How does a protein grip a surface that mixes carboxylates with greasy side chains? Acidic groups are costly to bury without a partner, while hydrophobic ones favor a close-fitting cover. That is the problem posed by this site on a PqqD family protein from unclassified Bacteroidota, and the binder is a 126-residue nanobody. Nothing here is measured: structures and binding effects alike are computational predictions.

Target: MIDSNLILHKNPYIVSKVIDNDYLLIPIVEETMDMNNIFGISDVGAFIWDNIDGNTSINEIINKVISEYEIDEDIASLDVNEFIKDCFSQNLLNEVSVE

Starting nanobody: QVQLVESGGGLVQAGGSLRLSCAVSGRTSGTYDMGWFRQAPGKEREFVAGINFSGRKTYVADSAKGRFTISRDNAKNSVYLQMDSLKPEDTALYYCAAVPAHALHFFDIEEDYDYWGQGTQVTVSS

Here is the predicted structure of the unmutated complex.
């Protein structure tokens, strides 16, 4: 289980863009967007991603999802934790370092 | 486990309309984005339309644009495909599919969907 007190930040070599109604996460390789290895994220995923800013804890993000989508805490916690887990597995996120 | 059951298929003359429904039941483990796919005999299954959890974003394949409308009613755990101006080329088995909304996915990529219904037959006569 991911510690809900953790604060995350985005991998600086990942760019997000909206293209034709799709929210895309695009790796930068050798200073160029790698359009052959892009990730699509949905409305819920995009909302979570946009709230990952190096200053907001996972628990705070869960509370924002509850409010935005009017869903139960258990459902929101699952959505947030699974999105973050998937992002870690794809090297899209980092923990904020303390010292 | 999420279960998806399609209904509303049938035989209709060209130019007619049908409304497909997809009932979502079972134990849910998060929020879901939904899609409709179809498969004509001897052809690969293809994307028709998709809708996000909130219902605010929809996606419609070029072949169906302007004729088909996807919608959902989360209070009823149901997704709908309104099909107007039907053509014989729309004859296919229509599938409802679901993917967790938190997943990294694209709406038109069949392999990104985790759960599938058994399909409902739509037949459009000339």

Numbering runs sequentially along each chain, without an antibody scheme. Every change is in the nanobody, and each mutant is compared with its parent, the best design so far. At the start, CDR1 touches target Ile71 and Asp79, CDR2 reaches target Asn21, Asp43 and Glu68, and CDR3 lies along the target's Ile38 to Ser42 loop and an acidic helix.

Problem: Is the Ser29→Asn + Thr58→Ala + Tyr59→Phe + His102→Trp mutant predicted to bind more or less avidly than the start?

Solution: More avidly, and it becomes the parent. In CDR3, Trp102 meets the same target residues as histidine, Asp79, Glu82 and Phe83, with a larger ring. Asn29 in CDR1 reaches target Ile75. In CDR2, Ala58 makes no lasting contact, and Phe59 stays against target Asn21 without tyrosine's hydrogen bond. No single change can claim the credit.

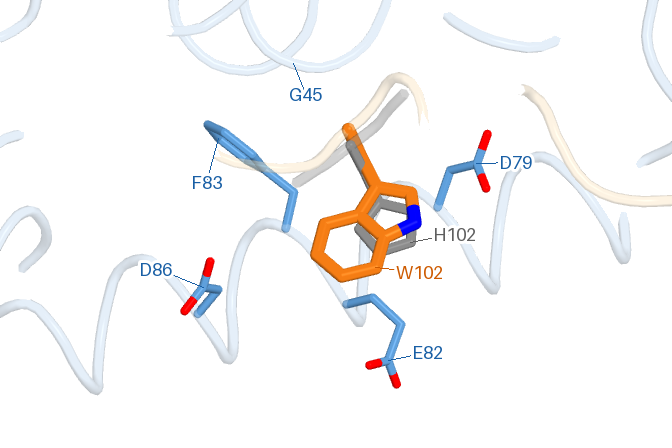
His102→Trp beside target Asp79, Glu82 and Phe83, with the old side chain gray, the new one orange and the target blue. Here and below, any dashes link polar atoms that lie close in one sampled model; the discussion ignores those that don't recur across predictions.

Problem: Would Asn52→Tyr + Trp102→Tyr help or hurt the modelled interaction?

Solution: Help, and both carry forward. Asn52 in CDR2 touched only target Asp43; tyrosine also reaches target Tyr23 and Ser42 and hydrogen bonds to the Asn21 backbone. Tyr102 keeps tryptophan's partners. The wider reach at 52 is a plausible cause, though the changes come together.

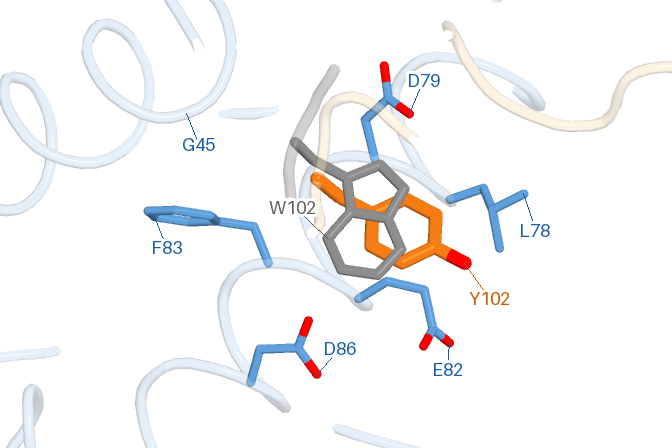
Trp102→Tyr near target Asp79, Glu82 and Phe83.

Problem: Does Tyr52→Leu + Ala58→Lys gain or lose predicted affinity?

Solution: It loses affinity, so the parent stays. Leucine, with neither ring nor hydroxyl, keeps only target Asp43. Lys58 also gives up a backbone hydrogen bond that Ala58 makes to target Asn21 in this parent. Either loss could loosen CDR2.

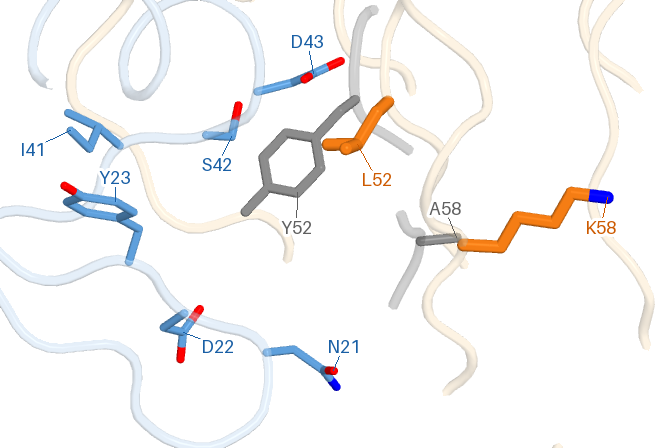
Tyr52→Leu + Ala58→Lys with target Asn21, Tyr23, Ser42 and Asp43.

Problem: Is Ser54→Gly a neutral change for computed binding?

Solution: Yes, roughly neutral, and it is not kept. This CDR2 serine hydrogen bonds to target Asp43 and touches Tyr69. Glycine loses the Tyr69 contact but bonds to Asp43 through its backbone, which may compensate.

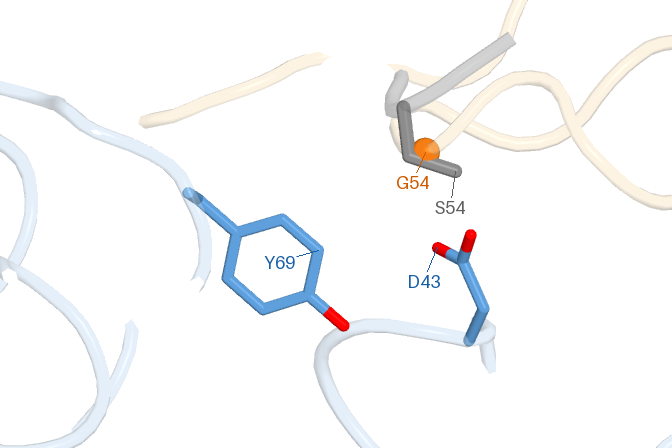
Ser54→Gly beside target Asp43 and Tyr69.

Problem: Should we expect Tyr102→Met + His105→Val to bind more or less avidly?

Solution: Far less avidly. Methionine leaves target Glu82 and reaches toward Val44, Ile48 and Val80. In CDR3, Val105 retains the backbone hydrogen bond to target Gly40 but loses histidine's contact with Ser42. The new hydrophobic contacts apparently cannot make up for replacing the rings.

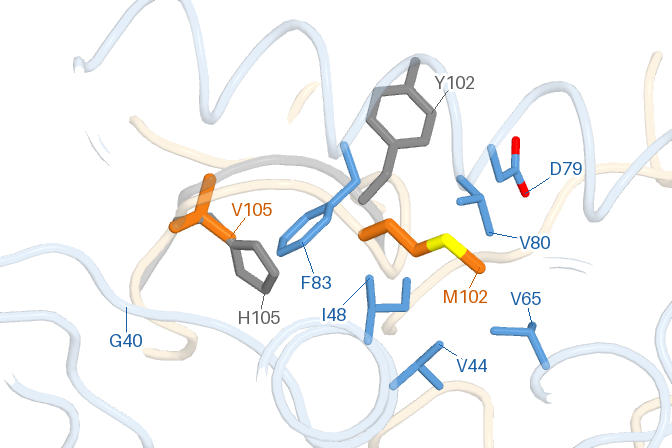
Tyr102→Met + His105→Val among target Gly40, Val44, Ile48, Asp79 and Phe83.

Problem: Is Leu104→Phe predicted to help or hurt?

Solution: Help, and this mutant is the new parent. The CDR3 leucine touches target Phe39 and Gln90; phenylalanine adds Ile41, Asp86, Cys87 and Leu92. The broad ring probably fills this largely hydrophobic patch between loop and helix more completely, and here the gain belongs to one change.

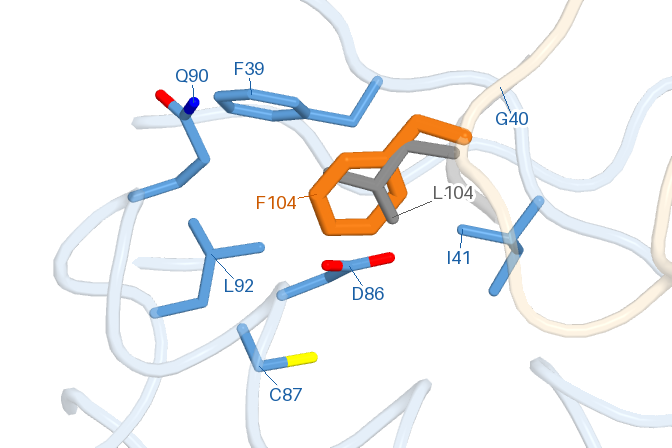
Leu104→Phe among target Phe39, Ile41, Cys87, Gln90 and Leu92.

Problem: Does computed affinity rise or fall with Lys57→Ile + His105→Asn?

Solution: It falls sharply. Lys57 in CDR2 rests against target Asn21 and Tyr23, whereas isoleucine finds no stable partner. Asn105 keeps the backbone bond to target Gly40 but loses Ser42, and Tyr52 loses its hydrogen bond to target Asn21. The damage could come from either change.

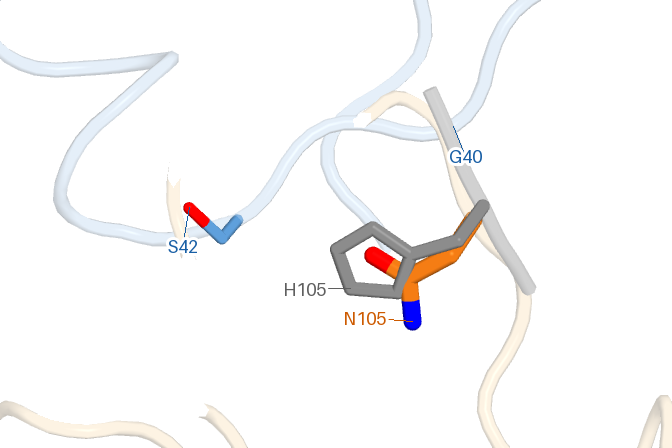
His105→Asn beside target Gly40 and Ser42.

Problem: Is Phe106→Arg neutral as far as predicted binding goes?

Solution: Yes, about neutral, and the parent stands. The CDR3 phenylalanine covers target Leu24, Ile38 and Gly40. Arginine keeps Leu24 and forms a salt bridge with target Asp22, seemingly an even trade of packing for charge pairing.

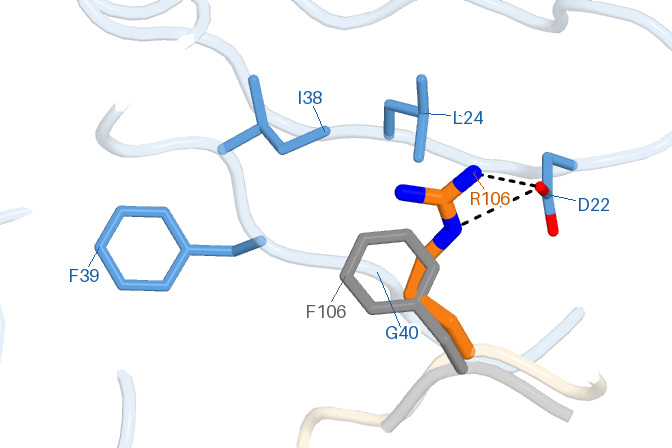
Phe106→Arg near target Asp22, Leu24 and Ile38.

Problem: Does His105→Leu + Phe106→Leu bind more or less avidly in the model?

Solution: Less avidly. Leu105 holds the backbone bond to target Gly40 but not the Ser42 contact. Leu106 touches only Gly40, abandoning target Leu24 and Ile38 without the salt bridge that arginine offers. Both changes thin the contact along CDR3.

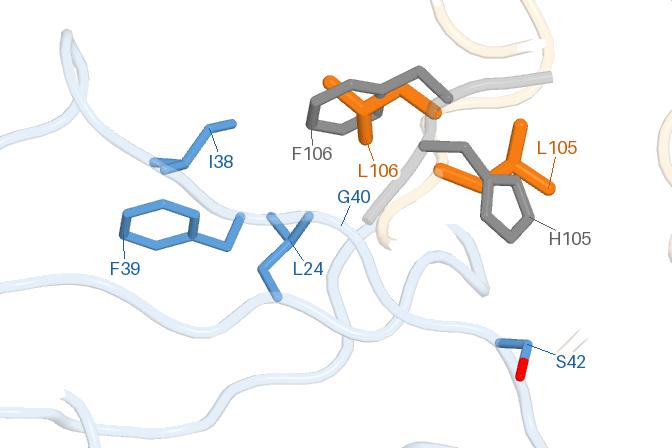
His105→Leu + Phe106→Leu with target Leu24, Ile38, Gly40 and Ser42.

Problem: Would Lys57→Gly help or hurt predicted binding?

Solution: Neither, really, so lysine stays. Glycine gives up the contacts with target Asn21 and Tyr23, which therefore seem dispensable. That shifts suspicion for the Lys57→Ile + His105→Asn result toward position 105, although a branched isoleucine may carry costs that glycine does not.

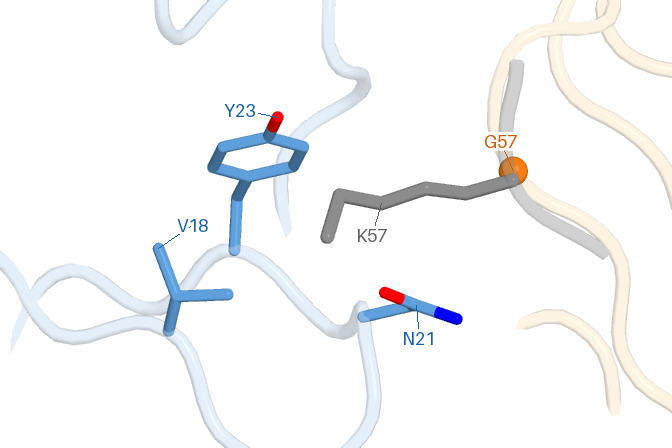
Lys57→Gly near target Asn21 and Tyr23.

Problem: Is Gly30→Ile + Phe53→Met + Ser54→Asp + Phe104→Leu expected to gain or lose affinity?

Solution: It loses a great deal. Ile30 in CDR1 settles against target Leu78, but neighboring Thr31 loses contacts with target Ile71 and Asp79, and Met53 in CDR2 also lets go of Ile71. Asp54 replaces a hydrogen bond to target Asp43 with a likely repulsion. Leu104 keeps only target Asp86 and Gln90. The blame cannot be apportioned.

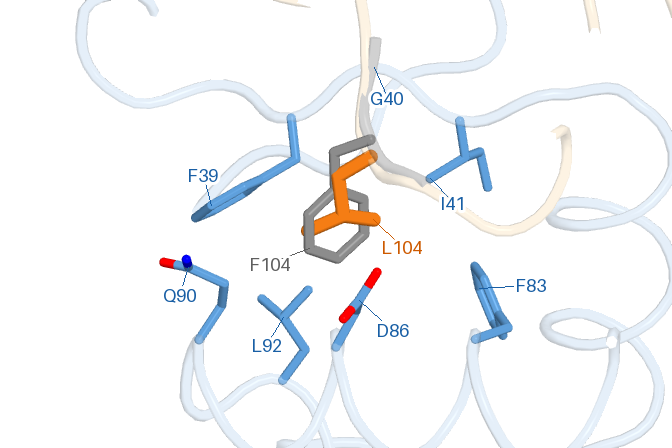
Phe104→Leu among target Phe39, Ile41, Asp86, Gln90 and Leu92.

Problem: Is Phe59→Tyr + His105→Asn neutral in the predictions?

Solution: No, it is detrimental. Tyr59 touches target Asn21 but drops Asp22, and its hydroxyl does not recover the starting hydrogen bond. Asn105 again loses target Ser42. Histidine's ring may matter here, since the backbone bond to target Gly40 survives every replacement, but position 59 could contribute too.

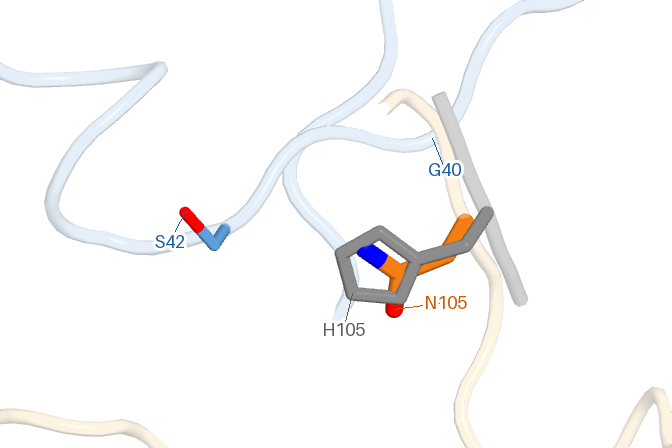
His105→Asn next to target Gly40 and Ser42.

Problem: Is Tyr102→Asp predicted to bind more or less avidly?

Solution: Less avidly. Aspartate still touches target Asp79, Glu82 and Phe83, but it puts a negative charge close to Asp79. Repulsion and the loss of the ring's surface probably explain the drop: the same neighbors need not mean the same chemistry.

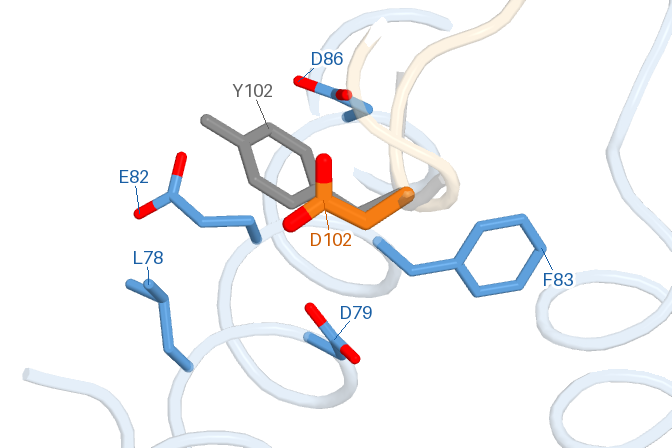
Tyr102→Asp beside target Asp79, Glu82 and Phe83.

Problem: Does Asp33→Gln + Phe104→Leu help or hurt in the model?

Solution: It hurts badly. Glutamine in CDR1 removes a negative charge near target Asp43 and touches Ser42, which looks favorable. Leu104, however, holds only target Phe39. Undoing the earlier gain at 104 likely accounts for part of the loss, leaving glutamine's own effect unknown.

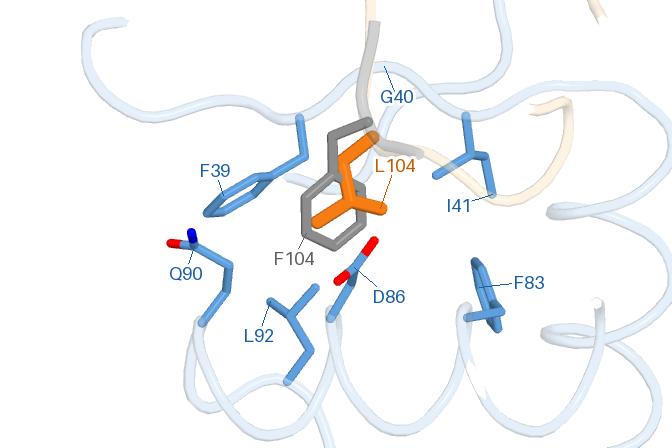
Phe104→Leu near target Phe39, Ile41 and Leu92.

Problem: Does Ser54→Glu + Arg56→Gly gain or lose computed affinity?

Solution: It loses heavily. Glu54 still touches target Tyr69 but makes no hydrogen bond to Asp43, and Gly56 forfeits arginine's salt bridge with target Glu68. Adding a negative charge while removing a positive one probably leaves CDR2 poorly matched to this acidic surface.

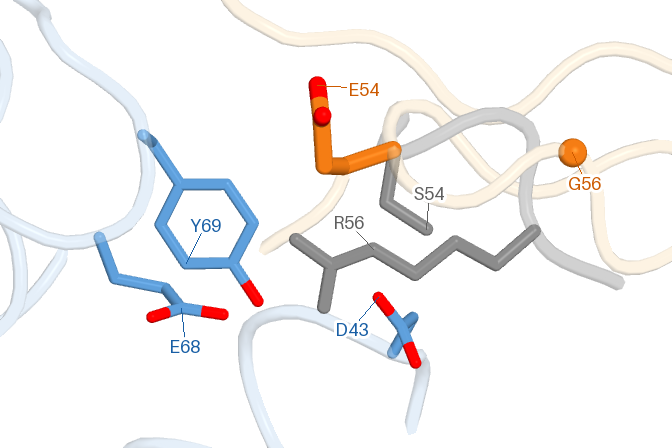
Ser54→Glu + Arg56→Gly with target Asp43, Glu68 and Tyr69.

Problem: Is Tyr52→Gln + Phe53→Trp + Phe59→Asn + Tyr102→His neutral for predicted binding?

Solution: No, it is detrimental. Gln52 keeps only target Asp43, Trp53 keeps Ile71 but loses Val44 and Tyr69, and Asn59 merely grazes Asn21 and Asp22. His102 has the same target partners as tyrosine. The shrunken CDR2 footprint is a reasonable explanation, though no change is isolated.

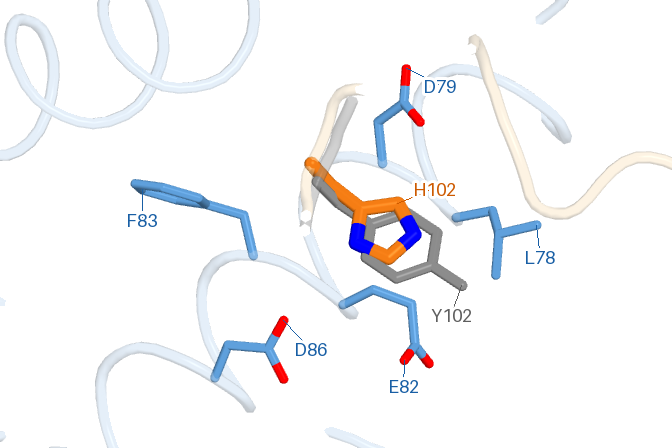
Tyr102→His near target Asp79, Glu82 and Phe83.

The best design overall is the Leu104→Phe mutant, which differs from the start by Ser29→Asn + Asn52→Tyr + Thr58→Ala + Tyr59→Phe + His102→Tyr + Leu104→Phe. It is predicted to bind far better than the starting nanobody, with a confidently modelled interface.

Final nanobody: QVQLVESGGGLVQAGGSLRLSCAVSGRTNGTYDMGWFRQAPGKEREFVAGIYFSGRKAFVADSAKGRFTISRDNAKNSVYLQMDSLKPEDTALYYCAAVPAYAFHFFDIEEDYDYWGQGTQVTVSS

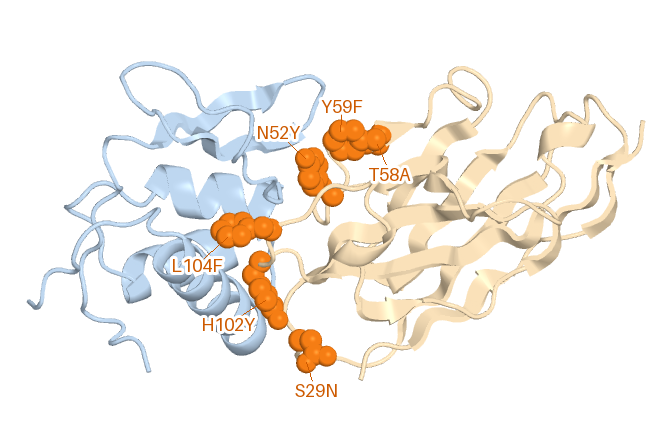
The final complex, with the target pale blue, the nanobody pale orange and side chains that differ from the start as orange spheres.

What does this target want? The predictions favor aromatic rings at the main contacts. The clearest case is Phe104, in the patch around target Phe39, Ile41 and Leu92. They also favor Tyr102 against target Asp79, Glu82 and Phe83 and, on evidence from combined changes, Tyr52 reaching the target's Asn21 backbone and His105 beside target Ser42. Phe53 and Phe59 add packing, and Thr31 hydrogen bonds to target Asp79.

Around target Asp43 and Glu68, the predictions favor a small hydrogen bond donor at 54 and arginine at 56. There is latitude at 57, which tolerates glycine, and at 106, where arginine can stand in for phenylalanine. They argue against leucine at 104, against aspartate at 102 and, less directly, against acids at 54, where a new carboxylate would face the target's own.